# Designing a nanobody against a DUF4143 domain-containing protein

The target was a bacterial DUF4143 domain-containing protein.

Target sequence: MVNFILENAEGKVVGIEVKASSTVTGRDFKGLHALSEAIGKRFHRGIVLYTGTENIPFGKYLHALPVSYLWTYGTKKQNRK

Starting nanobody, numbered sequentially along its chain: EVQLVESGGGLVQPGGSLRLSCVGSGRISFIISYGWYRQAPGQEPEFLARIVLKAFTKYADSVKGRFTISRDLAKSTVYLQMDYLKPEDTAVYYCNALDILPLRDAWGQGTQVTVSS

The predicted pose of the binder on its target:
Amino acid sequence: MVNFILENAEGKVVGIEVKASSTVTGRDFKGLHALSEAIGKRFHRGIVLYTGTENIPFGKYLHALPVSYLWTYGTKKQNRK
Amino acid sequence: EVQLVESGGGLVQPGGSLRLSCVGSGRISFIISYGWYRQAPGQEPEFLARIVLKAFTKYADSVKGRFTISRDLAKSTVYLQMDYLKPEDTAVYYCNALDILPLRDAWGQGTQVTVSS
């Protein structure tokens, strides 16, 4: 089951699953595949957020990303000063 | 590429309040989190608050209880409500947005907040 949906101004959708594990398999994307089938052309990407450290592609439109990125990406000092 | 515009800064007396806004715009963006940071002259940049997905928040200890981050789920807008302001809150305030696709962040130009009697 997809935990979160992001939609942009053009109506495109990113589905997001959250997994409390440092490993991912193709099975972890089952809900994202179902979302893709349900919304067709509006589906843009599917993401599993997990506790591992690597960005792992699971095909052209599916990605596993570290959940820590949401909290730490862009938290360092601003470079433009 | 997302563009961010901060507003709501200005001059306020100690003990006062300000609400900063950060409006995101741009072609195709999937902003998954927003953050607020500040930098005073001669100081290191300081993390203040971040909101992830719909409502998961984190605050720096220096502002807990005084600052509140929120977002408008229907708009690409994030807010920083700043209460009980002190002279040491004087700084340029920046918003940051993390776009998930591509995975990159964007920064606003900053808005000045000055707390002075």

All structures and binding outcomes described here were computed, and none was measured.

## CDR3 and the target's Y69 to G74 stretch

The first candidate made two binder replacements, K58→R and L103→Y, and against the starting design its predicted binding was a tie. In CDR2, arginine lay against target W71 as lysine had, keeping a long, positively charged side chain beside the ring. In CDR3, L103 had touched target Y69 and Y73, with a backbone hydrogen bond to Y73. Tyrosine gave up Y73 but bonded to the Y69 backbone, perhaps an even trade. The starting design remained the template, the best design so far on which each candidate was built.

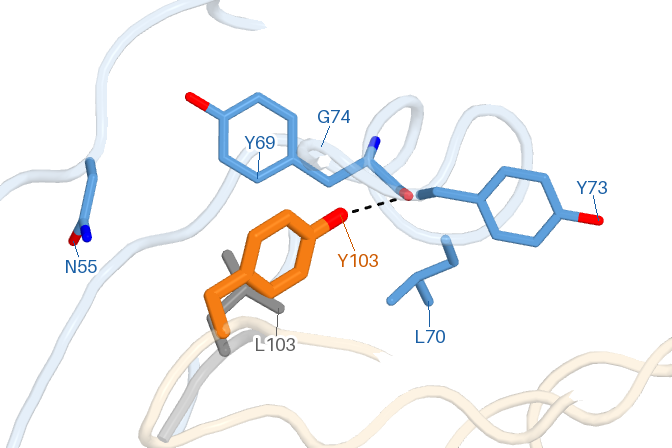
Binder L103→Y near target Y69 and Y73, with the old side chain gray, the new one orange and target residues blue. The close-ups each come from a single predicted structure, whose polar contacts are dashed; the discussion ignores those that don't recur across predictions.

When the binder carried D105→S, its predicted affinity rose sharply. Aspartate had rested against target Y73, whereas serine met G74 and hydrogen-bonded to its backbone. Binder N96 gained a bond to that backbone too, and S33 and L53 made new contact with target L70 as L98 lost it. A small, neutral hydroxyl probably fitted beside the target's main chain more easily than a carboxylate, which is costly to take out of water. This candidate became the template.

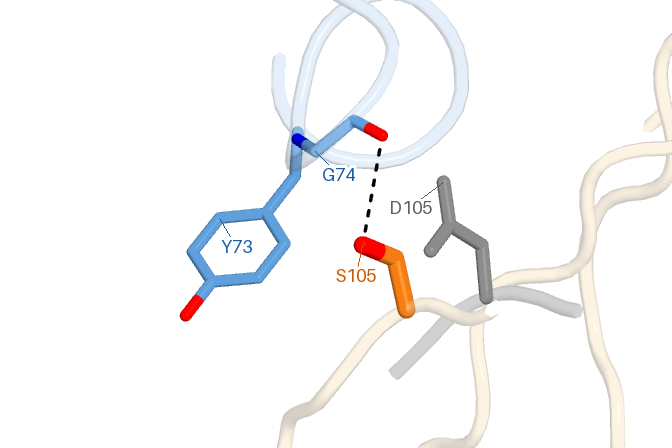
Binder D105→S beside target Y73 and G74.

Compared with that template, N96→Y came out far worse in modelled binding. The asparagine's hydrogen bond to target G74 disappeared, as did the one from binder S105, and tyrosine only grazed target Y73. The ring was probably too bulky for a place where two small polar groups had met the backbone. N96 was kept.

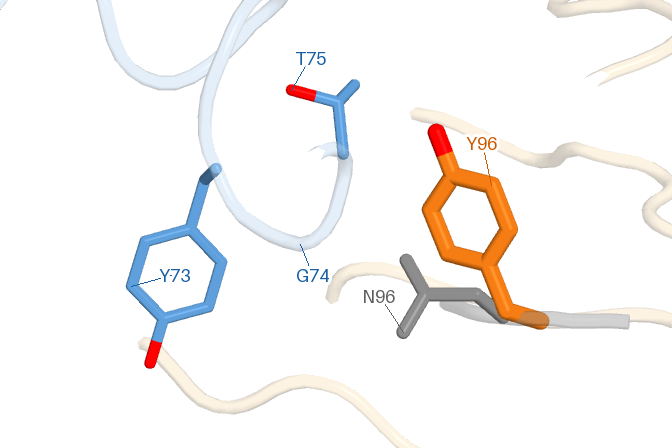
Binder N96→Y with target Y73, G74 and T75.

## CDR1 on the strands and CDR2 on the helix

For predicted binding, F30→E with R104→L was very harmful. Binder F30 had spread across target L6, E7, N8, K12, V13, V14 and H44, while R104 had scarcely reached Y73. The candidate could not be placed reliably on the target and was dropped. Putting a charge against the target's leucine and valines was a plausible cause, but the two replacements were not separated.

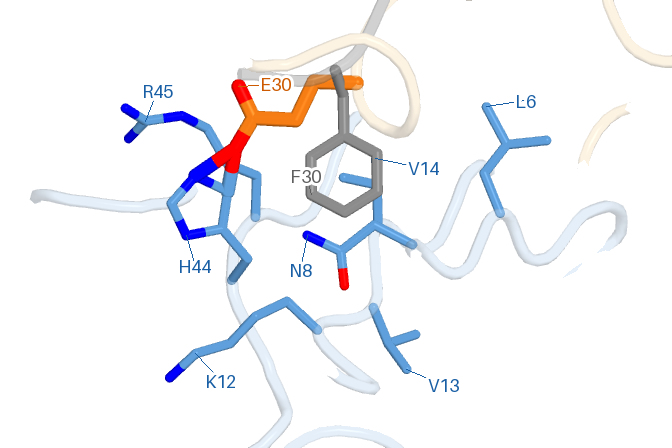
Binder F30→E with target residues including L6, N8, V14 and H44.

R50→Q with S105→A, set against the template, left a large predicted advantage with the template. Glutamine kept the arginine's contact with target W71 and bonded to the L70 backbone, but binder S33 lost its own bond there. Alanine, lacking a hydroxyl, lost the serine's bond to target G74 and merely brushed Y73. Either disturbance could have accounted for the decline.

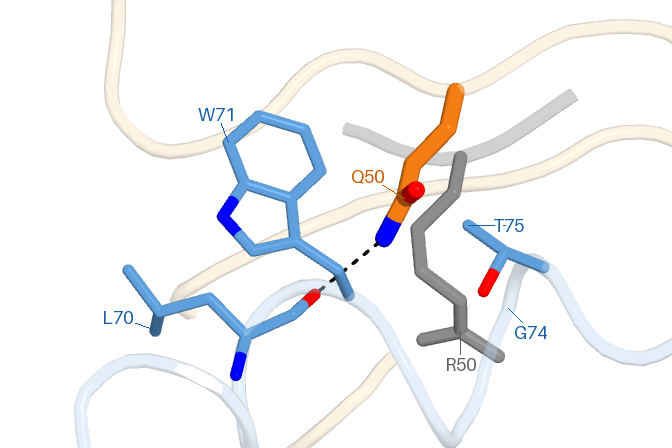
Binder R50→Q near target L70 and W71.

With V52→L and S105→L in the binder, expected affinity fell steeply. V52 had sat against target L70 and W71, and S105 against G74. No dependable arrangement of the complex emerged, so the new contacts were unknown. Both replacements added bulk and one removed a hydrogen-bonding group, suggesting crowding, a lost bond or both. Neither was retained.

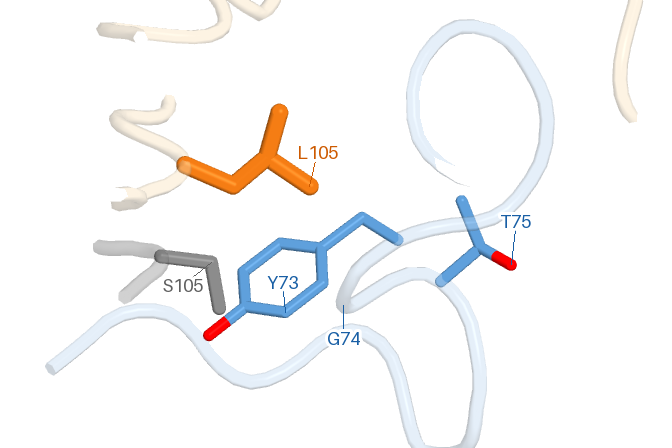
Binder S105→L with target Y73, G74 and T75.

Relative to the template, F30→Y with R50→D was computed to bind far worse. Again the binder found no trustworthy position. One replacement added a hydroxyl to the ring lying on the target's strands, and the other put a short acid where arginine had met target W71. Arginine can interact favorably with an aromatic face in a way aspartate cannot, though this discarded pair did not establish which change mattered.

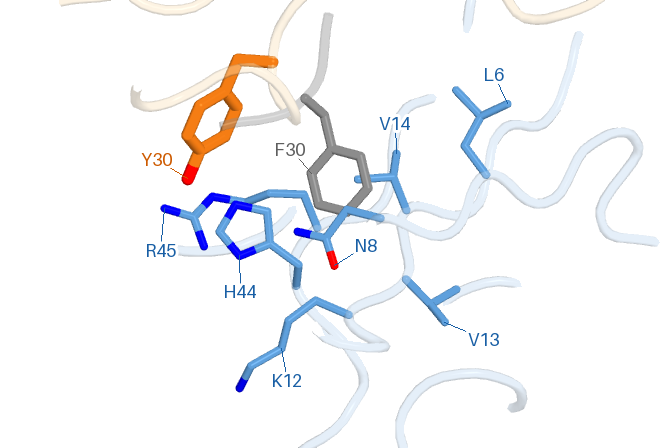
Binder F30→Y, laid onto the earlier design's pose, near target L6, N8, V14 and H44.

For modelled binding, F30→V was inconsequential. Valine still touched target L6, N8 and V14, but no longer reached E7, K12, V13 or H44. A small hydrophobic side chain apparently covered the useful part of this patch, and the ring's wider reach added little. The template kept F30.

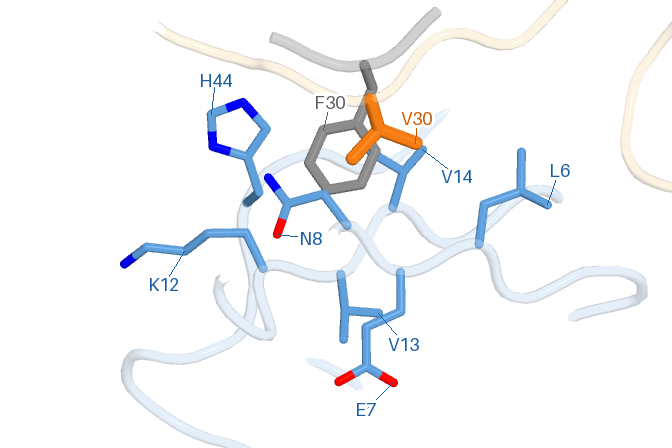
Binder F30→V with target L6, N8, V14 and their neighbors.

L53→I with R104→E, weighed against the template, gave the predicted advantage to the candidate. Isoleucine held on to target F4 and L70 while losing L49, and glutamate had no lasting contact where arginine had skimmed Y73. Elsewhere, binder I32 regained target I16 and binder L98 regained target L70. Better seating of these hydrophobic groups may have helped, although neither replacement could be credited alone. Both entered the template.

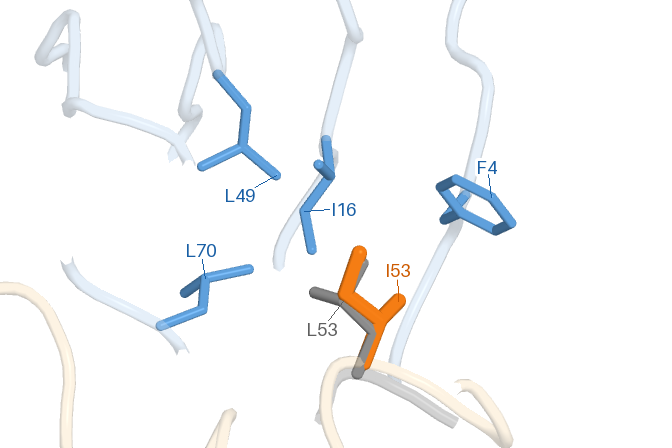
Binder L53→I among target F4, I16, L49 and L70.

Once the binder carried I53→V and N96→G, its predicted affinity dropped greatly. The complex could not be modelled with any certainty. Valine shortened a side chain that had touched target F4 and L70, while glycine removed the amide bonded to target G74 and allowed more backbone freedom. The result agreed with a need for N96 without isolating it, and the template stood.

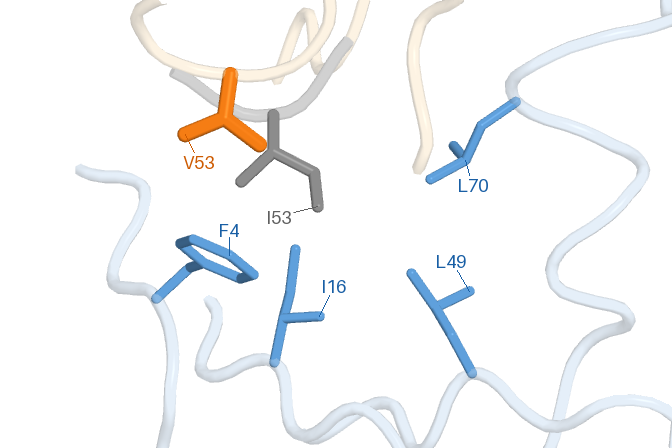
Binder I53→V with target F4, I16, L49 and L70.

## Around target Y69, W71 and N8

With the template as reference, T57→A plus L103→F was worse in computed binding. Binder position 57 stayed in marginal contact with target W71, and phenylalanine met target L65, Y69 and Y73 just as leucine had. The contacts did not explain the loss, and the pair was set aside.

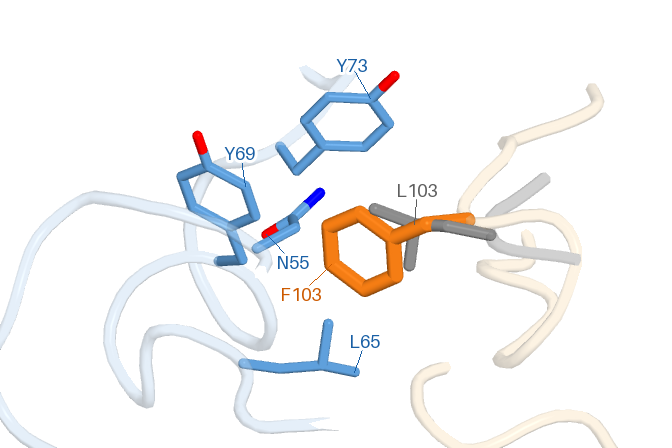
Binder L103→F near target L65, Y69 and Y73.

For expected binding, S29→A made no appreciable difference. This CDR1 serine had only glanced against target N8, and alanine had no persistent partner. The hydroxyl seemed to contribute little at the edge of the interface. The template was unchanged.

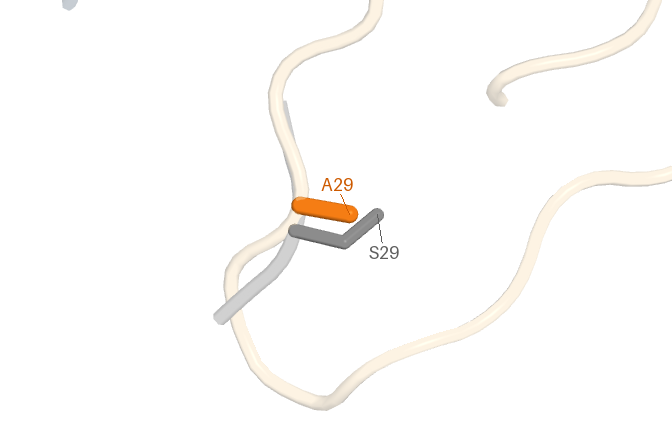
Binder S29→A, with no target residue close enough to be drawn.

K58→R alone, matched against the template, produced a predicted tie. Both side chains lay against target W71, as in the first candidate. Each offers a hydrocarbon stem ending in a positive charge, which probably made them interchangeable here. Lysine stayed.

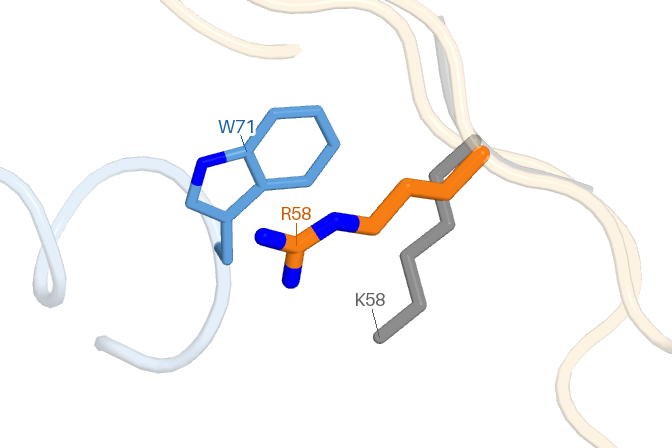
Binder K58→R beside target W71.

When the binder took on V52→I and L103→Y, its modelled affinity fell a long way. Isoleucine still touched target L70 and W71, while tyrosine kept Y69, left L65 and Y73, and hydrogen-bonded to T72. The whole binder shifted, and its S33 lost hold of target L70. Since L103→Y had been tolerated earlier, suspicion fell on the extra bulk at position 52, but that earlier template had been different. Neither replacement was kept.

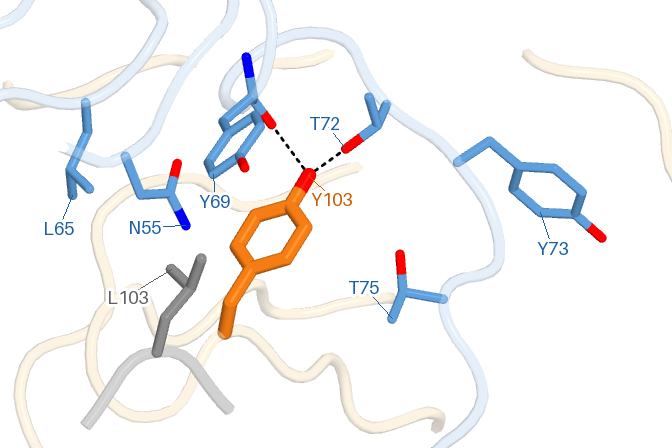
Binder L103→Y with target L65, Y69, T72 and Y73.

## The target's strands and the neighboring L70 patch

Judged against the template, K54→R was equivalent in predicted binding. Arginine preserved the lysine's hydrogen bond to the backbone of target I5 but lost its contact with L6. Either side chain can donate such a bond, and the L6 contact appeared dispensable. K54 remained.

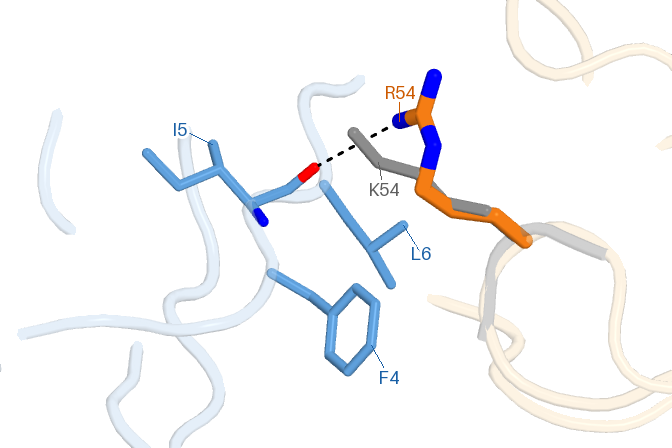
Binder K54→R along target F4, I5 and L6.

For computed binding, L101→F was beneficial. Leucine had touched target R45, I47, Y61 and H63, with a backbone hydrogen bond to R45, whereas phenylalanine simply lay against R45 and H63. Binder I100 gained target L65, but binder K54 lost target I5 and L6, and binder F56 lost target F4. An aromatic ring can stack with arginine and histidine, which may have outweighed the losses. F101 joined the template.

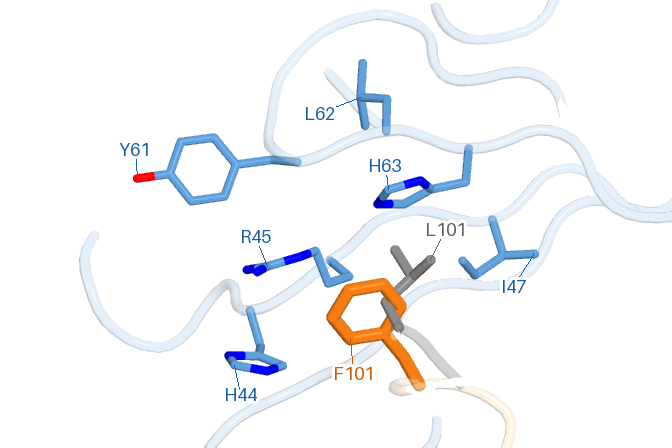
Binder L101→F near target R45, I47, Y61 and H63.

F30→Y with F56→S, versus the new template, left the predicted advantage with the template. Y30 kept the phenylalanine's contacts and added hydrogen bonds to target N8, H44 and the K12 backbone. S56 still touched target W71, though with a much smaller side chain. The new bonds may only have replaced bonds to water, or losing the ring beside W71 may have cost more than they gave.

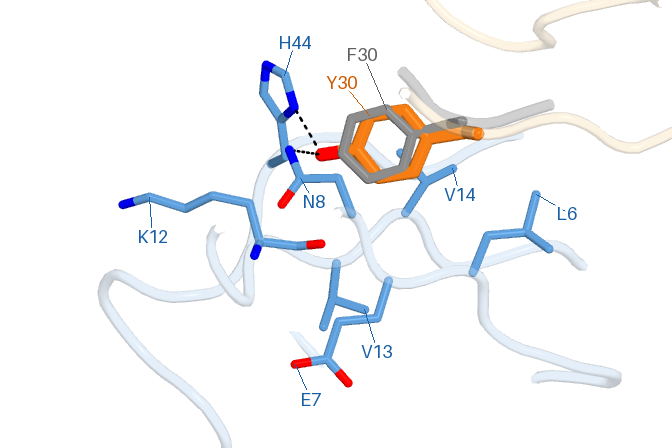
Binder F30→Y with target N8, K12, H44 and their neighbors.

With L98→I in the binder, expected affinity fell sharply. Leucine had bridged target L70 and Y73, but isoleucine reached only Y73, and binder N96 lost its bond to target G74. A new bond from binder R50 to the backbone of target W71 did not compensate. The two side chains are isomers, so branching closer to the backbone probably disturbed the fit. L98 was kept.

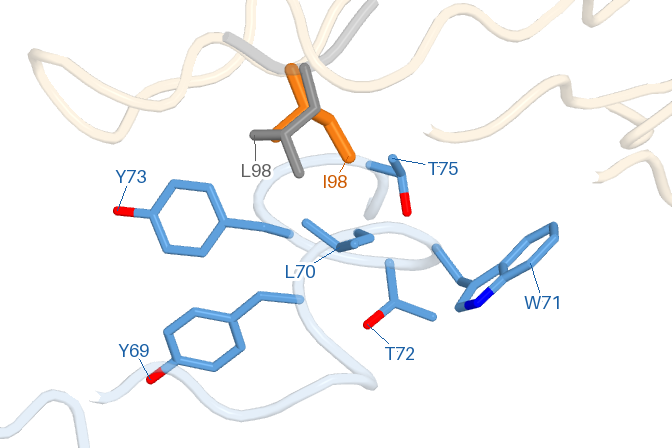
Binder L98→I near target L70, W71 and Y73.

## The interface as a whole

The best design was the template established by L101→F, which also carried D105→S, L53→I and R104→E. It was predicted to bind far better than the starting nanobody, and its interface was modelled with confidence.

Final sequence: EVQLVESGGGLVQPGGSLRLSCVGSGRISFIISYGWYRQAPGQEPEFLARIVIKAFTKYADSVKGRFTISRDLAKSTVYLQMDYLKPEDTAVYYCNALDIFPLESAWGQGTQVTVSS

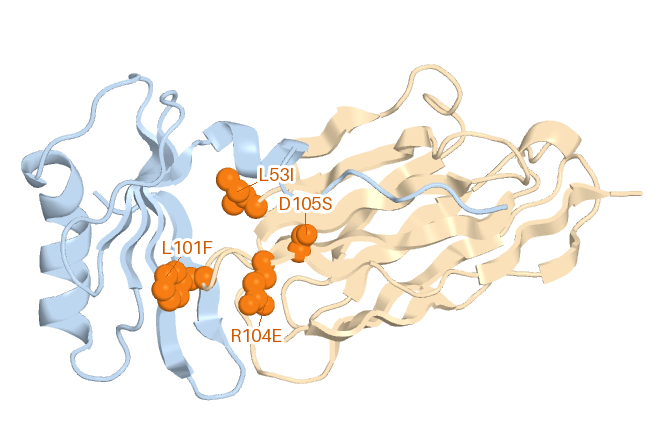
The final complex, with the target pale blue, the binder pale orange and the side chains that differ from the start as orange spheres.

The predictions favored small, neutral, polar side chains facing target G74, namely asparagine at binder position 96 and serine at 105. They favored leucine at 98, between target L70 and Y73, and phenylalanine at 101, against target R45 and H63. Around target L70 and W71, the preferred binder kept S33, R50, V52 and F56, although the last three were replaced only in pairs and S33 never was. Binder I53 and E104 were likewise supported only together.

There was room for variation at binder position 30, which accepted hydrophobic phenylalanine or valine, at 29, which accepted serine or alanine, and at 54 and 58, which accepted lysine or arginine. The predictions argued most clearly against a bulky ring at 96, aspartate at 105 and isoleucine at 98, and more tentatively against enlarging V52 or replacing R50. At this site they appeared to reward a close fit along target L70 to G74 more than added contacts elsewhere.